A histidine sat on one of the target's strands, close to a tyrosine and tryptophans from the neighboring helices, offering a binder both ring surfaces and hydrogen-bonding partners. The target was a bacterial protein, probable N-acetyltransferase 14, or possibly one domain of it, and the binder was a 73-residue minibinder. Every structure and every statement about binding here came from computation, with nothing measured.

Target sequence: MLTFECISQFPRGTLADHLADAYSFSADCRTYWAQDWREYDDFFFAHPRIADRCGFVTVLDGMPVGHITWDPRSAPDLVILGHNCIRTAYKGQGLGKAQLQEAIRRIRMTGARRITVTTNALLLPAQRNYEGAGFIRQGERENTETPFAGSYIDYELML

Starting binder: MIILENATKEELHLVYFFLTGGFEQPRAKIVRVISKDDYFIVIVENSKGERKTLKLEKEEVIEAFEAFLNLIR

Predicted starting complex, target first:
């Protein structure tokens, strides 16, 4: 059974662990961003109202398998997706698609007009999931300041 | 590791939120936060080791966070 649960119900470290797993393919990325993932996790667990209004953990048969967050600071004009990941052991089962669709459903219900997200040109499954959900590629931007080699790919979904 | 000079963990959260919204992985990481009377000095560093110094007014940082809390109330 697939459910989408409040972040505040889970132990501290849950979000950081999901991100470290999602980047298991790159030691350089993990080294570069480990502290940022810790600050992200610390921030959301210190502010449970923000966490529970602006994200959720995806749960499959009682097991947390991933999470997604979104930034509503420019609502209702614009909501920007934050981190969006599924644990490696659970990939390939349509869970990323289901997680994204639930986030879109929640954001739409707030009256938001559009959603944007930025991903990496090397993350082909993520690009397919955004496009499959109706996001339209807006452009590509150079990425010379991070250890993840791909360009930034920007997407937009009109609601 | 982020070095806090005369800054609290809560002030780090405010700075973190102001610069990133709390929701995205940054291009340049925060490496140092220095708290002064009316402003923060924030040092960020990219993957090439290049650093920049930012000066953030505390009033603006605090107001941005408070406005956000009201938005999601």
């Amino acid at each position: 059974m697939l459910t989408f649960e409040c972040i505040s119900q889970f132990p501290r470290g849950t979000l950081a662990d999901h991100l470290a797993d999602a980047y298991s393919f790159s030691a350089d990325c993990r080294t570069y961003w480990a502290q940022d993932w810790r600050e992200y996790d610390d921030f959301f667990f210190a502010h449970p109202r923000i966490a529970d209004r602006c994200g959720f953990v995806t749960v499959l048969d009682g097991m947390p398998v991933g999470h997604i967050t979104w930034d509503p600071r420019s609502a209702p004009d614009l909501v920007i997706l934050g981190h969006n990941c599924i644990r490696t052991a659970y990939k390939g089962q349509g869970l990323g698609k289901a997680q994204l669709q639930e986030a879109i459903r929640r954001i739409r219900m707030t009256g938001a007009r559009r959603i944007t997200v930025t991903t990496n040109a090397l993350l082909l499954p993520a690009q397919r999931n955004y496009e499959g959900a109706g996001f339209i590629r807006q452009g590509e931007r150079e990425n010379t300041e991070t250890p993840f080699a791909g360009s930034y790919i920007d997407y937009e979904l009109m609601l | 590791m982020i070095i806090l000079e005369n800054a609290t963990k809560e002030e780090l959260h405010l700075v973190y939120f102001f610069l990133t919204g709390g929701f995205e992985q940054p291009r340049a990481k925060i490496v140092r936060v220095i708290s002064k009377d009316d402003y923060f000095i924030v040092i960020v560093e990219n993957s090439k080791g290049e650093r920049k110094t930012l000066k953030l007014e505390k009033e603006e940082v605090i107001e941005a966070f408070e406005a956000f809390l009201n938005l999601i109330r």

That histidine was His83. In the starting model, a binder loop ran past it and on toward the target's Tyr32, while the binder's helices lay around the target's Phe43 and Ile50. Each design was made from, and compared with, the best one so far, called the template.

## Design 1: position 68

The first mutation put tyrosine in place of Phe68, a residue in the binder's second helix that rested against the target's Ile50, Pro72 and Arg73. This design was predicted to bind worse and was set aside. Tyrosine kept the same neighbors, so the contacts did not explain the drop. Its hydroxyl may have been costly to bury in a largely nonpolar spot.

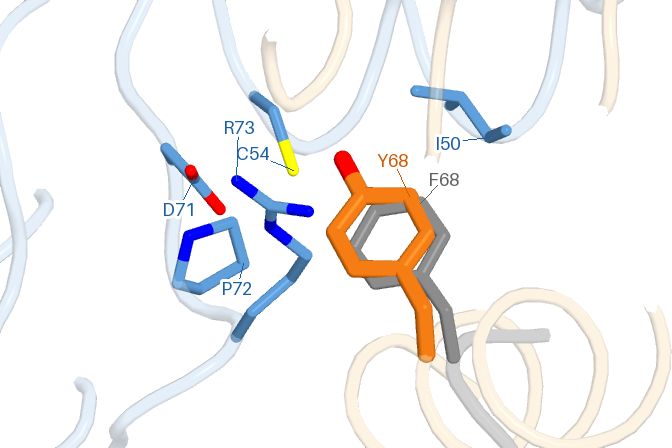
Tyrosine (orange) in place of the binder's Phe68 (gray), with the target's Ile50, Pro72 and Arg73 among the residues in blue. Only one of the repeated predictions is pictured each time, with dashes for its possible hydrogen bonds; the text counts only contacts that most of the models share.

## Design 2: position 25

Next came tyrosine in place of Gln25. This binder loop residue hydrogen-bonded to the target's Tyr23 and Trp37 and nestled against Tyr23, Trp33 and His83. Predicted binding was far worse, and the template stayed. The variant could not be placed on the target with confidence, perhaps because a rigid ring was too bulky for the space that glutamine occupied.

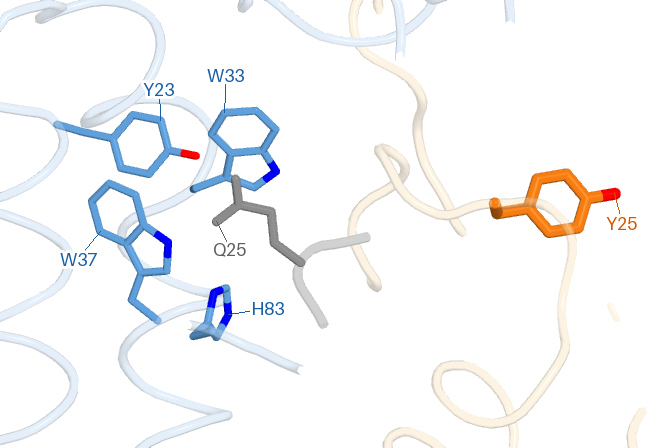
Tyrosine in place of Gln25, laid onto the earlier pose beside the target's Tyr23, Trp33, Trp37 and His83.

## Design 3: position 48

Leucine in place of Lys48 altered a binder loop residue that touched the target's Thr144 and hydrogen-bonded to its backbone. The design was predicted to bind about as well as the template, which was retained. Leucine only grazed Thr144, suggesting that the lysine's hydrogen bond had contributed little.

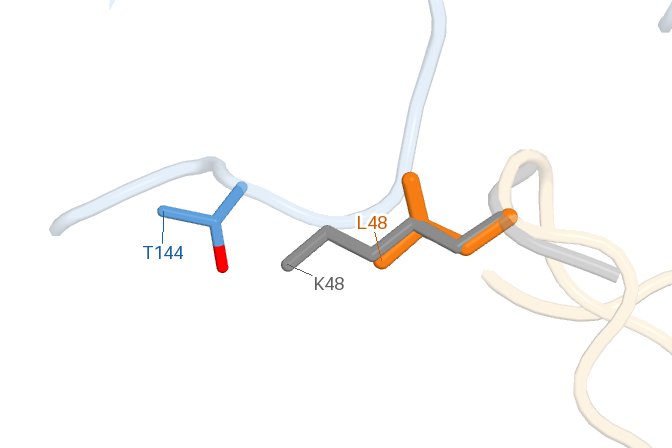
Leucine in place of Lys48, next to the target's Thr144.

## Design 4: position 22

This design had methionine in place of Gly22, a binder loop residue that only brushed the target's Tyr40, Phe43 and Phe44. It was predicted to bind better and became the template. Methionine lay against the target's Phe43 and Ile50, although the binder's Phe23 lost touch with the target's Thr69. A flexible, nonpolar side chain probably filled space that glycine, having no side chain, had left empty.

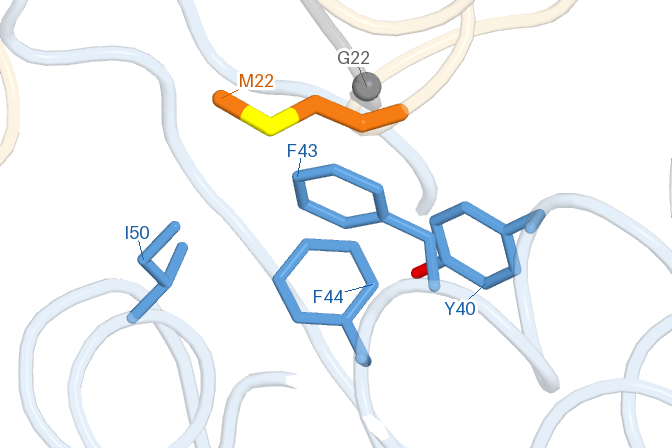
Methionine in place of Gly22, with the target's Tyr40, Phe43, Phe44 and Ile50.

## Design 5: position 25

On the Met22 template, leucine in place of Gln25 changed a binder residue now modelled against the target's Trp33 and His83. The prediction was for far worse binding, so glutamine stayed. Leucine made only glancing contact with the target's Tyr23 and His83. Though near glutamine in size, it branches earlier and has no polar tip, and either difference could have spoiled the fit.

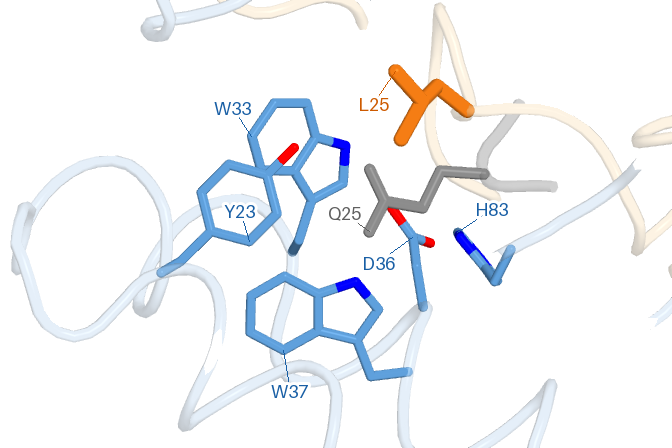
Leucine in place of Gln25, among the target's Tyr23, Trp33, Asp36, Trp37 and His83.

## Design 6: position 25

Tyrosine in place of Gln25 was then tried alongside Met22, again replacing the side chain that leaned on the target's Trp33 and His83. This design was predicted to bind far worse and was dropped. Its position on the target was uncertain, so methionine nearby had apparently done nothing to accommodate the ring.

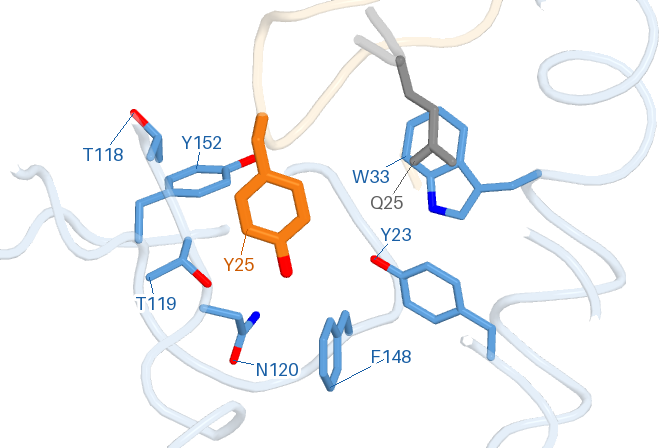
Tyrosine in place of Gln25, laid onto the earlier pose near the target's Tyr23, Trp33, Thr118 and Tyr152.

## Design 7: position 29

With arginine in place of Lys29, the change fell on a binder strand residue lying against the target's Tyr32. The design was predicted to bind far better, and the template now carried both Met22 and Arg29.

Arginine kept the same partner, and its flat guanidinium group may have suited the tyrosine ring better than lysine's small amine. Elsewhere, the binder's His13, Phe23 and Arg27 gained contact with the target's Glu39, Thr69 and Thr146, respectively, while its Ile2 left Glu39 and its Phe17 left Phe43. The benefit may therefore have come partly from a resettling of the whole interface.

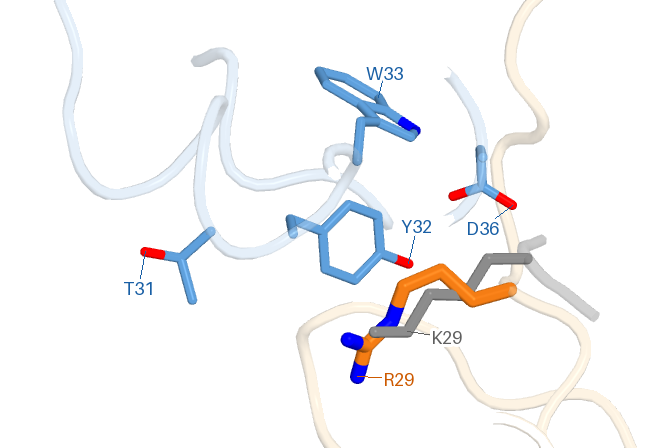
Arginine in place of Lys29, with the target's Thr31, Tyr32, Trp33 and Asp36.

## Design 8: position 73

Glutamate in place of Arg73 reversed the side-chain charge at the binder's C-terminus, which had been just within reach of the target's Arg49. Predicted binding was essentially unchanged, and the mutation was not kept. Glutamate formed a salt bridge with Arg49, while the binder's Asn46 lost its hydrogen bond to the target's Glu145. An ion pair at a chain end may be worth little, since water competes for both partners.

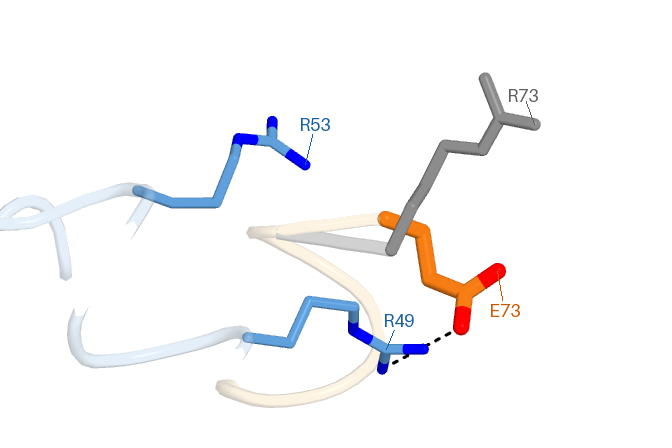
Glutamate in place of the binder's Arg73, near the target's Arg49 and Arg53.

## Design 9: position 28

Here the mutation was isoleucine in place of Ala28, a binder loop residue that hardly met the target's Tyr32. Far worse binding was predicted, and alanine remained. Isoleucine found no consistent partner on the target. Farther away, contacts along the binder's first helix were reshuffled, and its Lys9 lost a salt bridge to the target's Glu39. The bulky, branched side chain may have distorted the loop and shifted the binder.

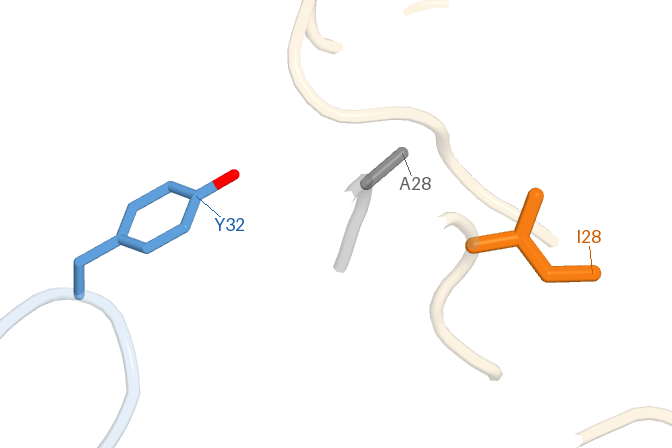
Isoleucine in place of Ala28, beside the target's Tyr32.

## Design 10: position 73

Glutamine in place of Arg73 put a neutral side chain at the binder's tip, where arginine had skimmed the target's Arg49. The design was predicted to bind much like the template and did not replace it. The new residue hydrogen-bonded through its backbone to the target's Arg53. With positive, negative and neutral side chains faring alike, charge seemed unimportant here.

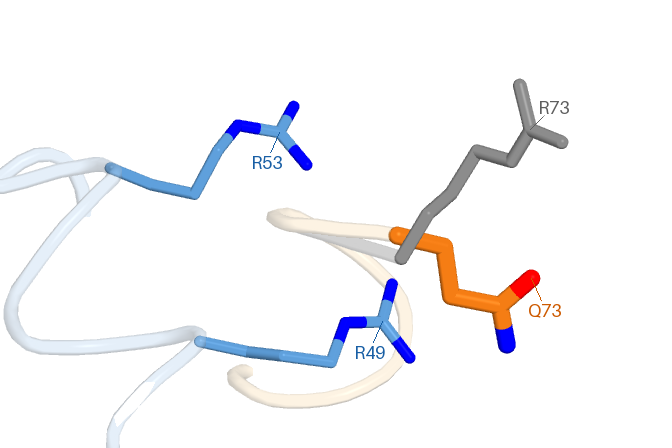
Glutamine in place of the binder's Arg73, with the target's Arg49 and Arg53.

## Design 11: position 25

Alanine in place of Gln25 trimmed a binder side chain that, in the current template, hydrogen-bonded to the target's Tyr23 and Trp37 and touched Tyr23, Trp33 and His83. It was predicted to bind far worse and was discarded. Alanine reached only Trp33, and the hydrogen bonds were gone. Since a small residue also fared poorly, excess bulk could not be the whole explanation at this position.

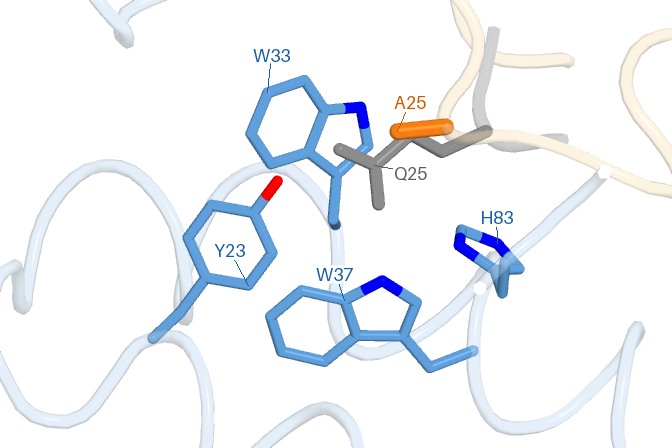
Alanine in place of Gln25, with the target's Tyr23, Trp33, Trp37 and His83.

## Design 12: position 46

Glutamine in place of Asn46 lengthened a binder strand residue that lay against the target's Glu145 and hydrogen-bonded to it. Binding was predicted to be worse, so asparagine stayed. Glutamine still touched Glu145 but made no hydrogen bond, and the binder's Lys48 came away from the target's Thr144. The extra methylene probably carried the amide out of position, though Design 8 had lost the Glu145 bond at no evident cost.

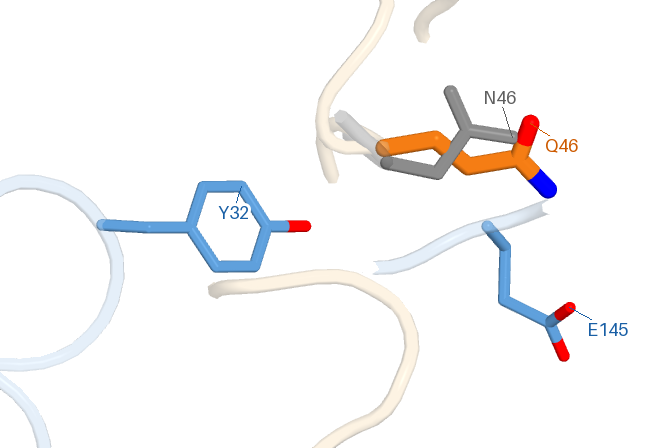
Glutamine in place of Asn46, near the target's Tyr32 and Glu145.

## Design 13: position 25

This design carried valine in place of Gln25, the binder's hydrogen-bonding partner for the target's Tyr23 and Trp37. It was predicted to bind far worse, leaving the template as it was. Valine touched only the target's Trp33, and the binder's His13 and Tyr16 lost their hydrogen bonds to the target's Glu39 and Asp36, respectively. A short, nonpolar branch seemed unable to stand in for a long, polar side chain.

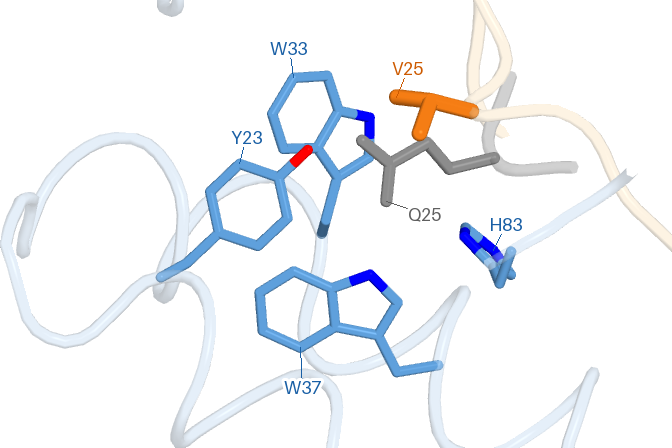
Valine in place of Gln25, among the target's Tyr23, Trp33, Trp37 and His83.

## Design 14: position 12

In the binder's first helix, histidine in place of Leu12 changed a residue resting on the target's Glu39. The design was predicted to bind worse and was not carried forward. Histidine kept that contact and added a hydrogen bond to Glu39, but the binder's Lys9 lost its salt bridge and His13 its hydrogen bond to the same glutamate. The newcomer appeared to compete for a partner that was already well served.

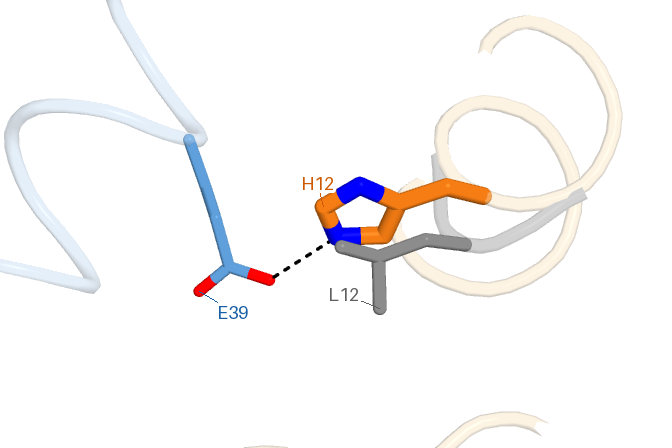
Histidine in place of Leu12, next to the target's Glu39.

## Design 15: position 23

Leucine in place of Phe23 removed a ring from the binder's loop. The phenylalanine had been surrounded by the target's Phe44, Cys54, Thr69, Trp70, Asp71 and Pro72, with its backbone hydrogen-bonded to that of His83. Predicted binding became far worse, and the ring was kept. Leucine touched only the target's Asp71 and Ile80, and the backbone bond disappeared. A broad, flat side chain was probably needed to fill this pocket and hold the loop against the strand.

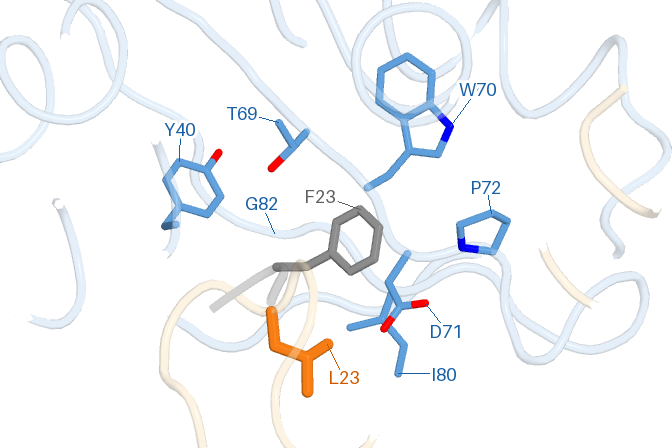
Leucine in place of the binder's Phe23, with the target's Thr69, Trp70, Asp71, Pro72 and Ile80.

## Design 16: position 25

Asparagine in place of Gln25 kept the binder's amide, which had bonded to the target's Tyr23 and Trp37, but shortened its stalk by one carbon. This design was predicted to bind far worse and was rejected. Asparagine lay against the target's Trp33 and His83 and hydrogen-bonded to His83 instead of the original partners. The site thus seemed to call for glutamine's reach as well as its polarity.

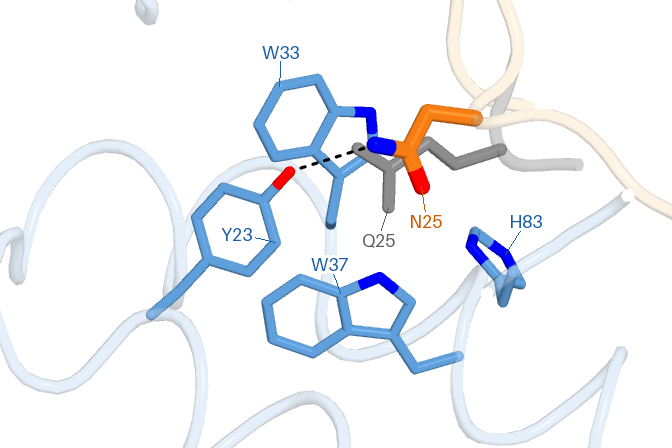
Asparagine in place of Gln25, with the target's Tyr23, Trp33, Trp37 and His83.

## Design 17: position 27

Lysine in place of Arg27 preserved a positive charge in the binder's loop. Arginine had touched the target's Thr146 and Tyr152, hydrogen-bonded to Tyr152 and, through its backbone, to Tyr32, and sat near the like-charged Arg141. The prediction was far worse binding, so arginine remained. Lysine lost those favorable contacts yet stayed close to Arg141. The guanidinium group's shape and hydrogen bonding had probably compensated for an awkward electrostatic setting.

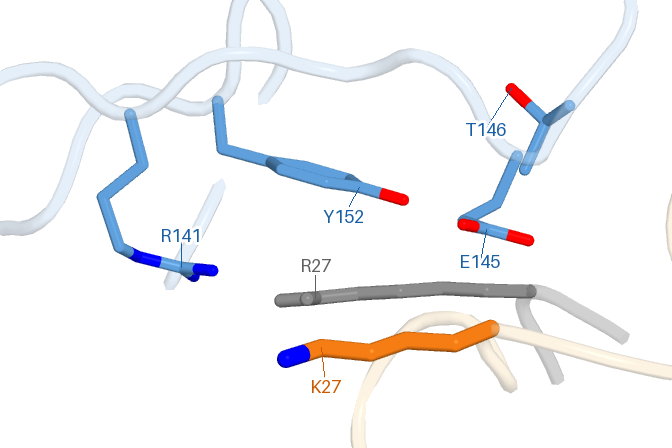
Lysine in place of Arg27, near the target's Arg141, Glu145, Thr146 and Tyr152.

## Design 18: position 22

Phenylalanine in place of Met22 changed the binder side chain resting on the target's Phe43. The design was predicted to bind far worse, and methionine was retained. The ring touched the target's Phe44 as well as Phe43, but the binder's Gln25 lost its hydrogen bond to the target's Trp37, and its His13 parted from Glu39. A rigid ring may have displaced the loop where methionine could bend to fit.

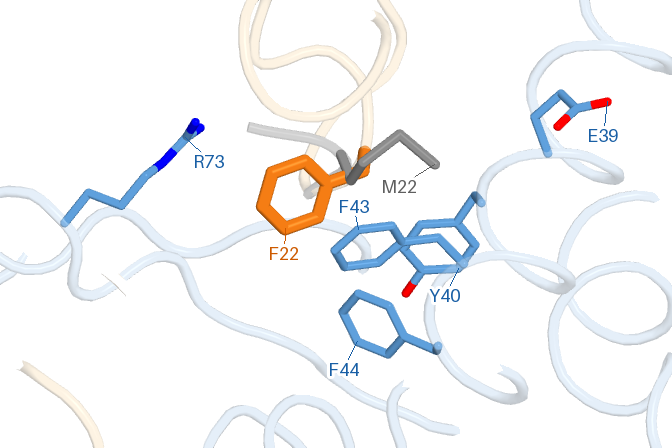
Phenylalanine in place of Met22, with the target's Tyr40, Phe43 and Phe44.

## Design 19: position 25

Tyrosine in place of Gln25 was tried with both Met22 and Arg29 present, replacing the binder's link to the target's Tyr23, Trp33, Trp37 and His83. It was predicted to bind far worse and was not adopted. Tyrosine merely brushed the target's Thr118, and the binder's His13 and Tyr16 lost hydrogen bonds to the target. The ring again seemed unable to occupy glutamine's niche.

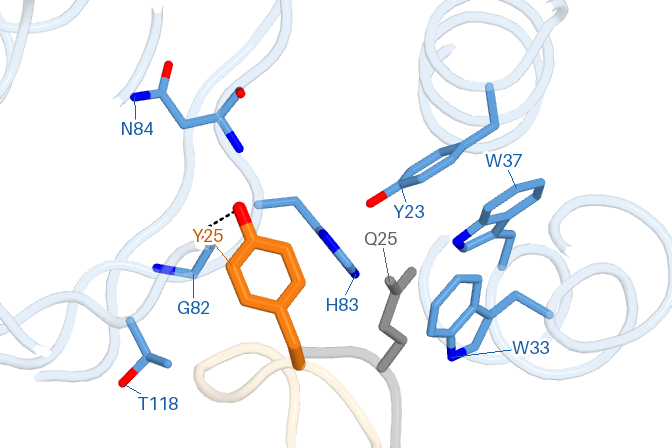
Tyrosine in place of Gln25, laid onto the earlier pose among the target's Tyr23, Trp33, Trp37, His83 and Thr118.

## What the target wanted

The best overall was Design 7, with methionine in place of Gly22 and arginine in place of Lys29. It was predicted to bind far better than the starting binder, and its interface was modelled with confidence.

Final binder: MIILENATKEELHLVYFFLTGMFEQPRARIVRVISKDDYFIVIVENSKGERKTLKLEKEEVIEAFEAFLNLIR

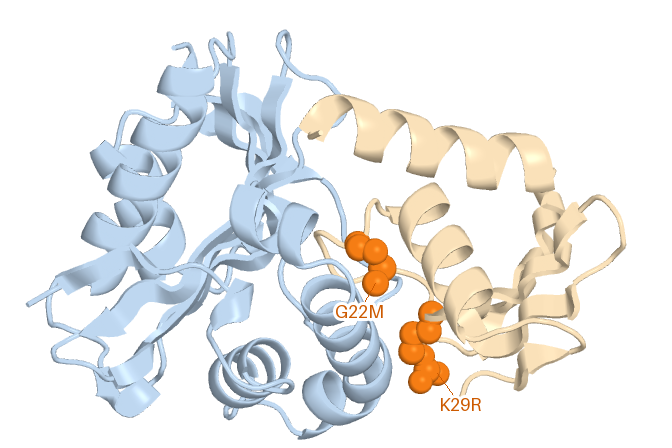
The final complex, with the target in pale blue, the binder in pale orange and the side chains that differ from the start as orange spheres.

The predictions placed the greatest demands on the binder's stretch from position 22 to 29. They favored flexible methionine at 22 against the target's Phe43, and phenylalanine at 23 in the pocket by the target's Phe44 and Trp70. At 25 they favored glutamine, long and polar enough to bond to the target's Tyr23 and Trp37, and every replacement tried was predicted to bind far worse. Arginine was preferred to lysine both at 27, by the target's Tyr152, and at 29, by its Tyr32, with a small residue between them at 28.

Beyond that stretch, the predictions favored the binder's Phe68 against the target's Ile50 and Pro72, its Asn46 beside Glu145, and its Leu12, which left the target's Glu39 available to Lys9 and His13. Binder positions 48 and 73 tolerated the changes tried. The things to avoid were added bulk in the central loop, seemingly conservative swaps that altered a side chain's reach or shape, and new contacts made at the expense of existing ones.